# Mutational Analysis of a Minibinder Against RlmB

The target is the bacterial 23S rRNA (guanosine(2251)-2'-O)-methyltransferase RlmB.

Target sequence: MNLTIRNPHSVLAALERRAQDVIQISLPRGGAQRAGEAWEEVVRVARSKGITVSEGGAKKAGPAGPPSKHGVDAGREGAAEALVRERQGVPVEELFAQGRERKNGRGLWLALDSLQDPHNVGAIFRTAAFFGVEGILLTQERSAPLSSTVYDVASGGVEYVPFTLQTNLQRGFEVAKEAGLWLLGTSEHANDDISSVAHDRPWLLVLGNEEKGMRRLTEEACDVLCRVSPQGKVTSLNVSVAAGVLISALSRP

Starting minibinder sequence: MTPEEQHEQLEAMARRLLARLKRDPNGPQAADFKAEIRRLQGQMVALGPQYTERAREIEREMEQ

Predicted starting complex, target first:
Amino acid sequence: MNLTIRNPHSVLAALERRAQDVIQISLPRGGAQRAGEAWEEVVRVARSKGITVSEGGAKKAGPAGPPSKHGVDAGREGAAEALVRERQGVPVEELFAQGRERKNGRGLWLALDSLQDPHNVGAIFRTAAFFGVEGILLTQERSAPLSSTVYDVASGGVEYVPFTLQTNLQRGFEVAKEAGLWLLGTSEHANDDISSVAHDRPWLLVLGNEEKGMRRLTEEACDVLCRVSPQGKVTSLNVSVAAGVLISALSRP
Amino acid sequence: MTPEEQHEQLEAMARRLLARLKRDPNGPQAADFKAEIRRLQGQMVALGPQYTERAREIEREMEQ
Repeated sequence: MNLTIRNPHSVLAALERRAQDVIQISLPRGGAQRAGEAWEEVVRVARSKGITVSEGGAKKAGPAGPPSKHGVDAGREGAAEALVRERQGVPVEELFAQGRERKNGRGLWLALDSLQDPHNVGAIFRTAAFFGVEGILLTQERSAPLSSTVYDVASGGVEYVPFTLQTNLQRGFEVAKEAGLWLLGTSEHANDDISSVAHDRPWLLVLGNEEKGMRRLTEEACDVLCRVSPQGKVTSLNVSVAAGVLISALSRP
Repeated sequence: MTPEEQHEQLEAMARRLLARLKRDPNGPQAADFKAEIRRLQGQMVALGPQYTERAREIEREMEQ
């Protein structure tokens, strides 16, 4: 499937990793300079790789939709964007067998159980790329697809972080355990705070649904449960914010 | 959670780790599994003296 990507950092990552999948770049009237410095870099790299770059005249879909607050007019310039083939994931065996060489027996992978908001998924990919997470196991069941929104929010994270899409997580958990990973889940009822979790082994951190948390079978697969202990009156976090806290804690030397 | 519910959670985790240990008792992770099981036993005992015997059952199974 082809995706329209509007974050130039995501497009640049795709150009670096899989340029053959970047089909074309479309610029607004006024070229890359009007679109900003990041798009100037995208255009430079795209042209060096022989990728089509068009300017100032991309045919627009008619403006027959509902009026916007700016009025509806077919004469507006388009925004800079790229048409990119979606990235294919890796087999689950490769995700855990080919992970980064574990230094001192450490490593961090993520499993996303039924995340349905593409903004949360994208933020988690971005955070994972920021901290050097080894890979992400996702379920296709009851989950958002890796849409253009995920790519745009991830700011290149979907290109840099290996991932696998599975029909259910249980097979992925078995493969991870066979590869030597420990499964870490979160529960508000866990005895242990994230600060007490050992840093001397490879973890698969399991993140649950935005509203329901982890499914019971998912929780039962975890070797260790932890919590992010609230210190104030609000006792829950958005899942992508919680992921950032947990990944940061587990990434410390 | 009640102490009994906390103990049930801790015991379930320890038993899952024990199962992993028994599948590869001389493997490179065996010492780490044992250490975590013992850590969970300590937490079970800390919930109250009525839980000490159930924690010791897990220890005995680990030594088999």

All structures and binding effects described here are computational predictions that remain to be tested by experiment.

## 1. M13V/L17K

With M13V/L17K, predicted binding is far weaker than for the starting sequence, which serves as the first template. In binder helix 1, Met13 rests against target Val224 and Leu225, and Leu17 against target Trp182 and Asp223. The mutant has no reliably modelled binding mode. Valine shortens one nonpolar side chain and lysine puts a charge on the other, so either could spoil this packing. Neither mutation is kept.

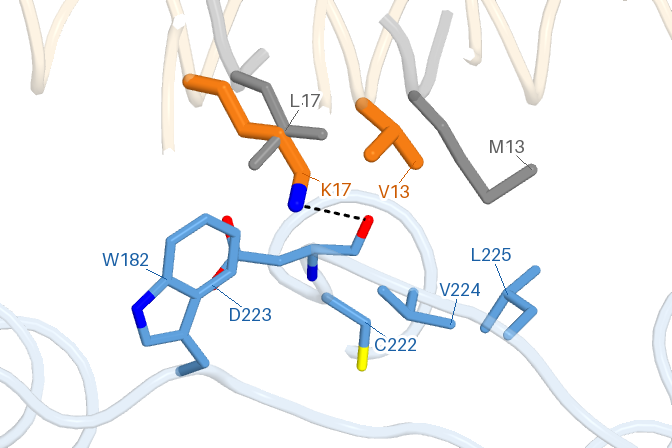
M13V/L17K near target Trp182, Val224 and Leu225, with old side chains in gray, new ones in orange and target residues in blue. The close-ups each come from a single predicted structure, whose polar contacts are dashed; the discussion ignores those that don't recur across predictions.

## 2. R20D

R20D alone makes predicted binding much weaker. Arg20, in binder helix 1, forms a salt bridge with target Asp223 and hydrogen bonds to the target backbone at Lys177 and Leu181. Aspartate is shorter, cannot donate those bonds and would face a like charge, which probably explains why the mutant cannot be placed with confidence. The template retains Arg20.

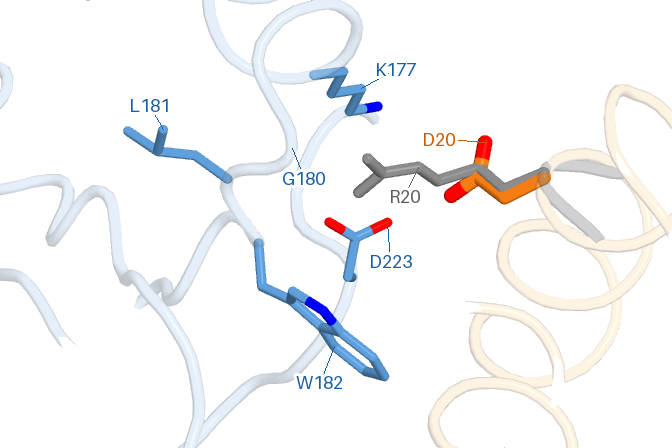
R20D laid onto the template's pose, beside target Lys177, Leu181 and Asp223.

## 3. R16Y/Q43K

For R16Y/Q43K, predicted binding is far weaker. Arg16, in binder helix 1, normally hydrogen bonds to the backbone of target Glu220 and Cys222, while Gln43, in binder helix 2, bonds to target Asp192. No dependable complex emerges for the mutant, and it is discarded. A tyrosine hydroxyl is unlikely to replace the spread of donors on arginine, although this design does not separate the two mutations.

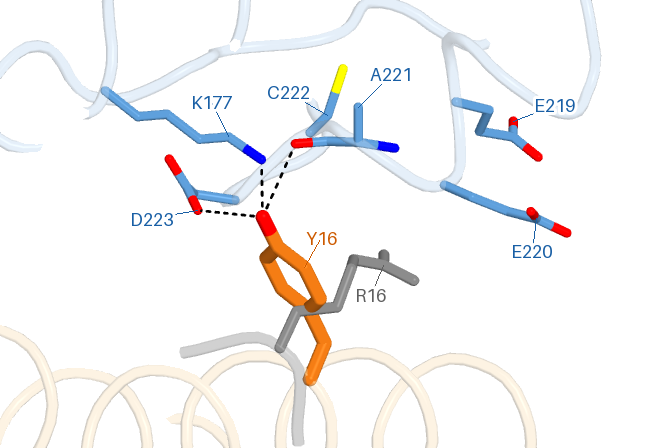
R16Y among target residues including Glu219, Glu220 and Cys222.

## 4. M13L

M13L gives stronger predicted binding and becomes the template. Binder Leu13 meets target Val224 and Leu225 just as methionine does, so no new partner accounts for the gain. Leucine may simply fit better, being less flexible than methionine, yet longer and more suited to a helix than the valine of design 1.

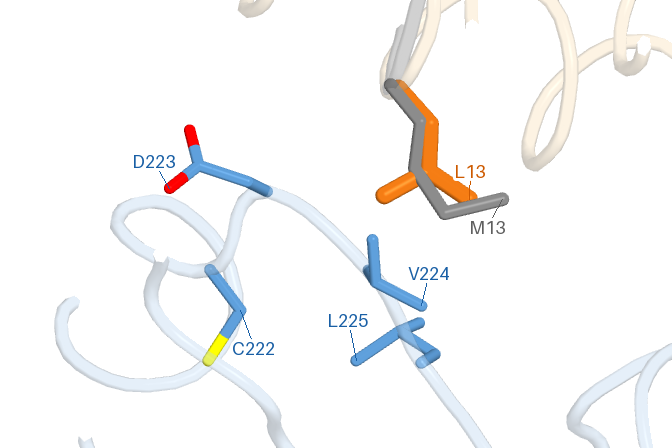
M13L opposite target Val224 and Leu225.

## 5. P3A

P3A leaves predicted binding essentially unchanged. Neither proline nor alanine at this site, near the start of binder helix 1, makes lasting contact with the target. The template keeps Pro3.

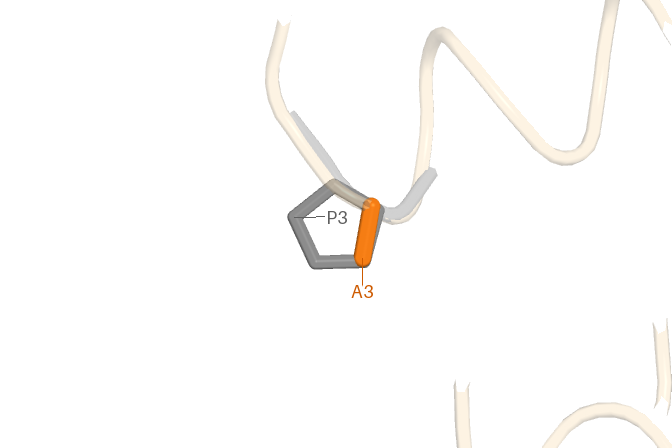
P3A, with no target residue near enough to be drawn.

## 6. Q9E/L10Y/Q43K

The combination Q9E/L10Y/Q43K strengthens predicted binding. Binder Glu9 preserves the contact of Gln9 with target Leu225, extends to Ala190 and Asn191 in a target loop, and hydrogen bonds to both the backbone and side chain of Asn191. Where binder Leu10 only grazes Asn191, Tyr10 lies against it and bonds to target Asp192. Binder Lys43, by contrast, gives up the glutamine's bonds to Asn191 and Asp192 and scarcely reaches the latter.

Elsewhere, binder Gln6 gains contact with Asn191, and binder Arg16 adds a bond to the backbone of target Glu219. Better polar pairing between helix 1 and the loop plausibly drives the gain, but no single mutation can be credited. All three enter the template, and the tolerance of Lys43 points toward R16Y as the problem in design 3.

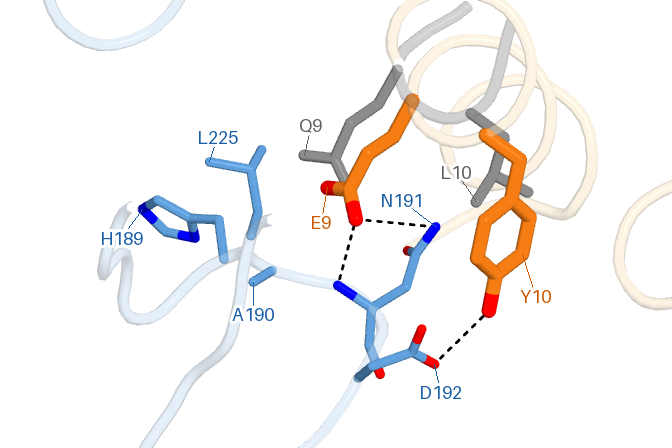
Q9E/L10Y beside target Ala190, Asn191, Asp192 and Leu225.

## 7. M1R/Q41L

With M1R/Q41L, predicted binding is stronger, and both mutations are carried forward. At the binder's N-terminus, Met1 merely brushes target His189 and Asn191, whereas Arg1 leans on His189 and hydrogen bonds to its backbone and to Asn191. Position 41, in binder helix 2, has no steady partner before or after. The new arginine bonds are the more visible explanation, though Leu41 could act on the binder's own fold.

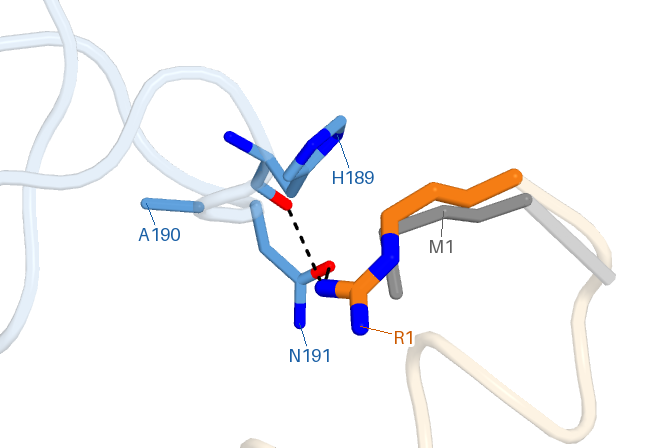
M1R next to target His189, Ala190 and Asn191.

## 8. F33L

F33L weakens predicted binding and is not adopted. In binder helix 2, both phenylalanine and leucine contact target Trp182. The difference presumably lies in the quality of that contact, since an aromatic ring offers the indole a broader surface than leucine does.

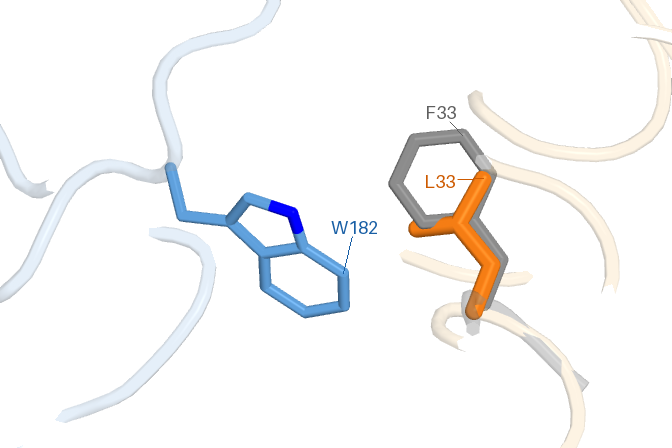
F33L beside target Trp182.

## 9. Q29M

Q29M makes little difference to predicted binding. Binder Gln29, in helix 2, touches target Gly180 and hydrogen bonds to its backbone. Methionine loses the bond but lies against both Gly180 and target Trp182, in what appears to be an even exchange. The template is unchanged.

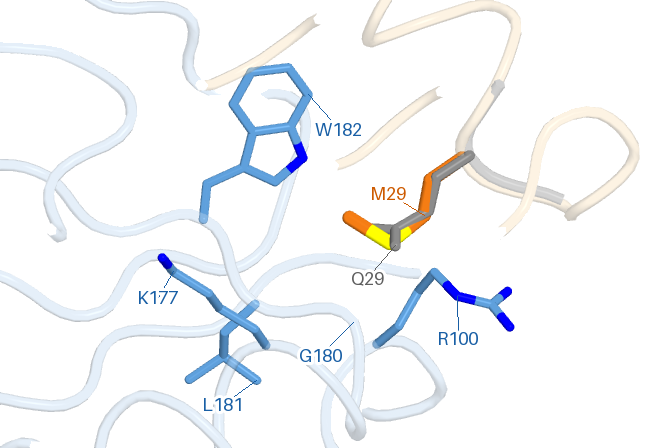
Q29M near target Gly180 and Trp182.

## 10. Q29M/F33L

When combined as Q29M/F33L, the two mutations leave predicted binding level with the template. Binder Leu33 still meets target Trp182, and Met29 trades the glutamine's hydrogen bond for contact with target Arg100 and Trp182 as well as Gly180. Binder Arg1 no longer rests on target His189. Because F33L alone is unfavorable, methionine may be compensating for the smaller side chain near Trp182. With no net gain, the pair is set aside.

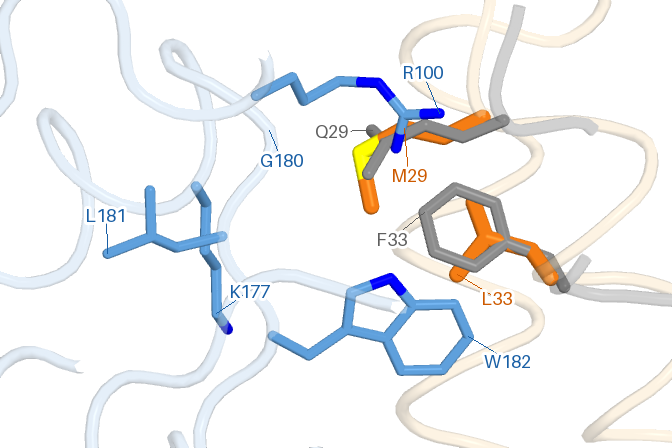
Q29M/F33L with target Arg100, Gly180 and Trp182.

## 11. R1L/Y10F/R39L

R1L/Y10F/R39L results in much weaker predicted binding. Binder Leu1 loses the hydrogen bonds to target His189 and Asn191, Phe10 lacks the hydroxyl that bonds to target Asp192, and Leu39 abandons a salt bridge to that same aspartate. New polar contacts, from binder Gln6, Glu36 and Lys43 to target Asn191, Arg201 and Asp192 respectively, do not make up the deficit. The target loop seems to need its polar partners, although the cost of each mutation is unresolved. The template stands.

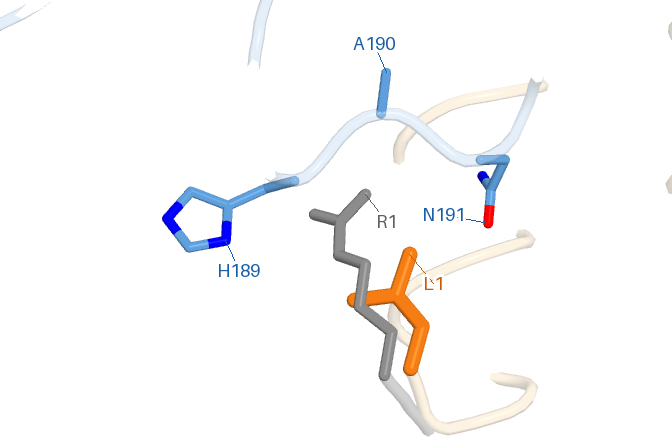
R1L alongside target His189, Ala190 and Asn191.

## 12. D24A/F33L

For D24A/F33L, predicted binding is weaker, and neither mutation is kept. Position 24 lies in a binder loop and has no persistent target contact with either side chain. Binder Leu33 again takes the place of the ring against target Trp182, and design 8 suggests that this is enough to explain the loss.

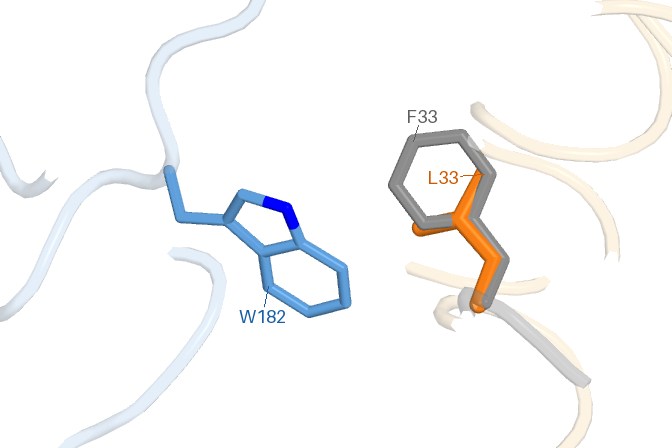
F33L facing target Trp182.

## 13. Q29M/V45I

Q29M/V45I roughly matches the template in predicted binding and does not replace it. As in design 9, binder Met29 exchanges a backbone hydrogen bond at target Gly180 for contact with target Trp182. Neither valine nor isoleucine at position 45 of binder helix 2 steadily engages the target.

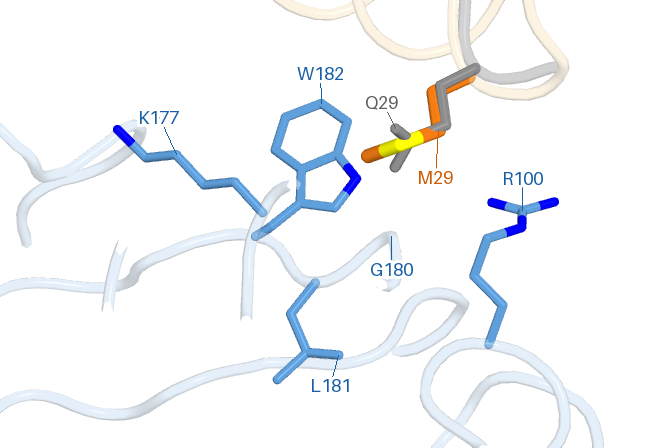
Q29M in the vicinity of target Gly180, Leu181 and Trp182.

## 14. P3A/H7A/E61R

With P3A/H7A/E61R, predicted binding holds steady. Binder positions 3 and 7 in helix 1, and 61 in helix 3, lack stable target contacts in either form. A salt bridge appears between binder Lys43 and target Asp192 without evident benefit, and the template stays as it is.

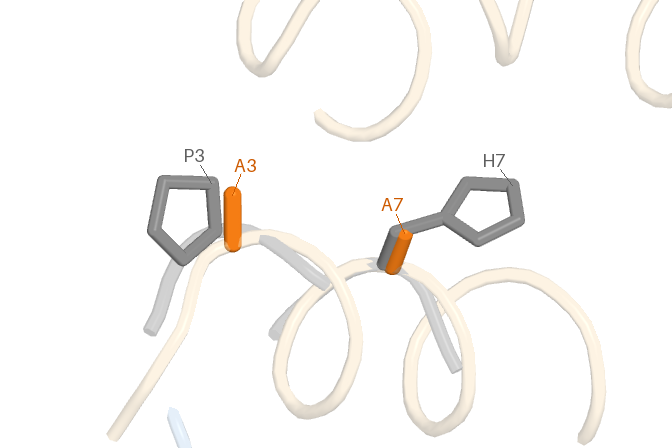
P3A/H7A, with no target residue within drawing distance.

## 15. Q6L/E9Q/R20K

Q6L/E9Q/R20K sharply weakens predicted binding and is rejected. In the template, binder Gln6 and Glu9 both engage target Asn191, while binder Arg20 links target Lys177, Leu181 and Asp223. The mutant's placement is too uncertain to assign contacts. Lysine keeps the charge but lacks the branched, planar donor group of arginine, making R20K a reasonable suspect in light of design 2. The other mutations may also contribute.

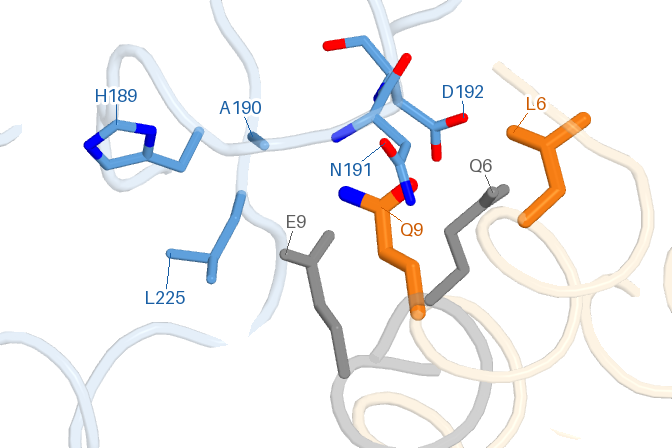
Q6L/E9Q near target His189, Asn191 and Leu225.

## 16. L13E

With L13E, predicted binding becomes far weaker. Binder Glu13 hydrogen bonds to the backbone of target Leu225, but forfeits the leucine's nonpolar packing against Val224 and Leu225 and sits near the like charge of target Asp192. Binder Arg16 also loses its bond to target Glu219. Repulsion and the cost of removing water from a carboxylate probably outweigh the new bond, so Leu13 stays.

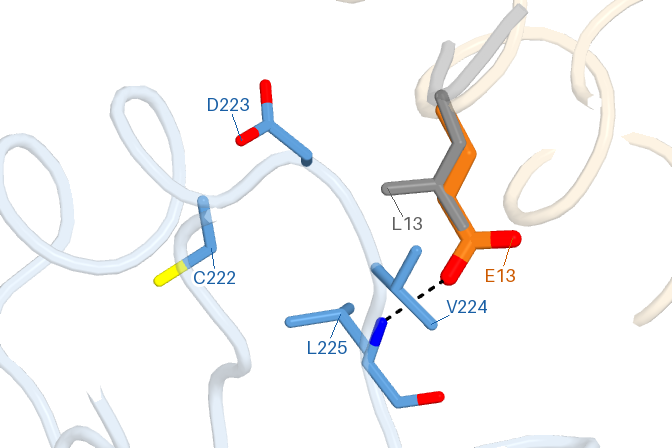
L13E opposite target Asp223, Val224 and Leu225.

## 17. R1M/E9Q/A19R

R1M/E9Q/A19R has no appreciable effect on predicted binding. Binder Met1 keeps contact with target His189 but loses the arginine's hydrogen bonds. Binder Gln9 retains the glutamate's contacts and adds a bond to the His189 backbone, which may offset that loss. Position 19, in binder helix 1, has no regular partner either way. Position 9 therefore appears not to need a charge, and E9Q is unlikely to explain design 15 alone. The template is retained.

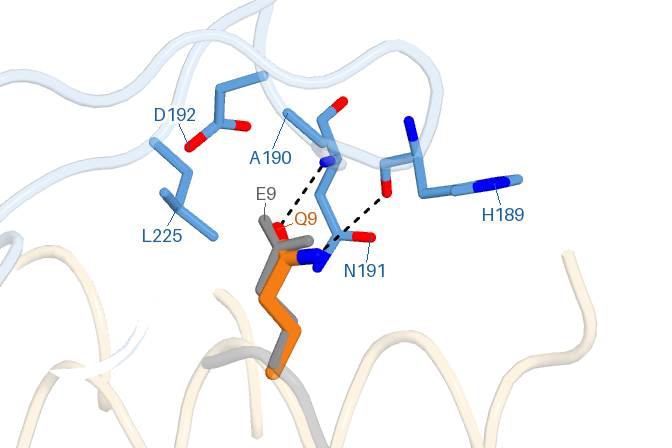
E9Q beside target His189, Ala190, Asn191 and Leu225.

## 18. Y10N/D32W/E36L

Y10N/D32W/E36L leaves predicted binding far weaker, and none of the three mutations is kept. In the template, binder Tyr10 lies against target Asn191 and Asp192 and hydrogen bonds to the latter, while Asp32 and Glu36, in binder helix 2, both touch target Trp182. The mutant has no reliable position on the target, so its contacts are unknown. Asparagine may be too short to reach the target loop, and a bulky tryptophan or a branched leucine could disturb the fit around Trp182, but the loss cannot be assigned to any one mutation.

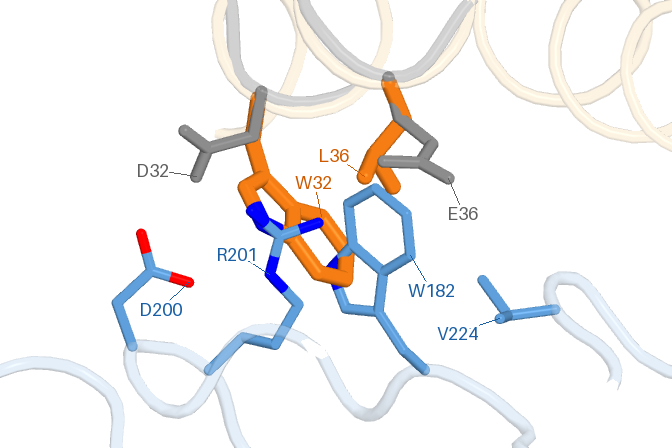
D32W/E36L laid onto the template's pose, near target Trp182, Asp200, Arg201 and Val224.

## The final design and what the target favors

The best design is design 7, which carries M1R/Q9E/L10Y/M13L/Q41L/Q43K and has far stronger predicted binding than the starting minibinder, with a confidently modelled interface.

Final sequence: RTPEEQHEEYEALARRLLARLKRDPNGPQAADFKAEIRRLLGKMVALGPQYTERAREIEREMEQ

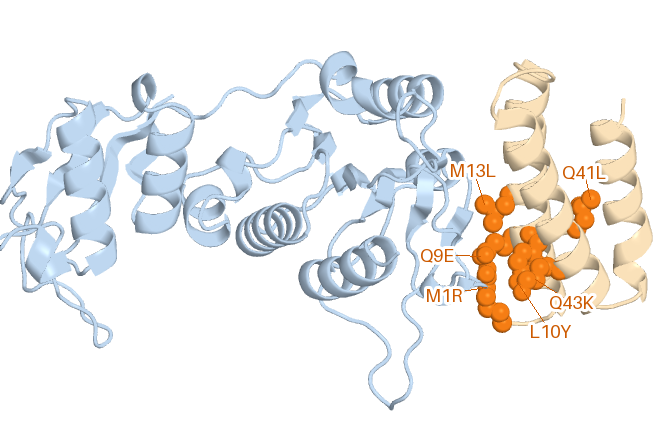
The final complex, with the target in pale blue, the binder in pale orange and the side chains that differ from the start as orange spheres.

Against the target's strands, the predictions favor nonpolar side chains: leucine at binder position 13 for Val224 and Leu225, and phenylalanine at 33 for Trp182. Binder Leu17, Asp32 and Glu36 also surround that tryptophan, while position 29 accepts glutamine or methionine.

Around this patch, they favor arginine at binder positions 16 and 20, where it can donate hydrogen bonds to the target backbone. Arg20 also pairs with target Asp223, and binder Arg23, never mutated, with target Glu174. The target loop from His189 to Asp192 appears best served by polar binder residues: Gln6, Tyr10, Arg39, and either Arg1 with Glu9 or glutamine at 9 with Met1.

The predictions argue against acidic residues at binder positions 13 and 20, against leucine at 33 unless Met29 accompanies it, and against replacing the loop's polar partners together with nonpolar ones. Mutations confined to positions outside the interface bring no predicted gain.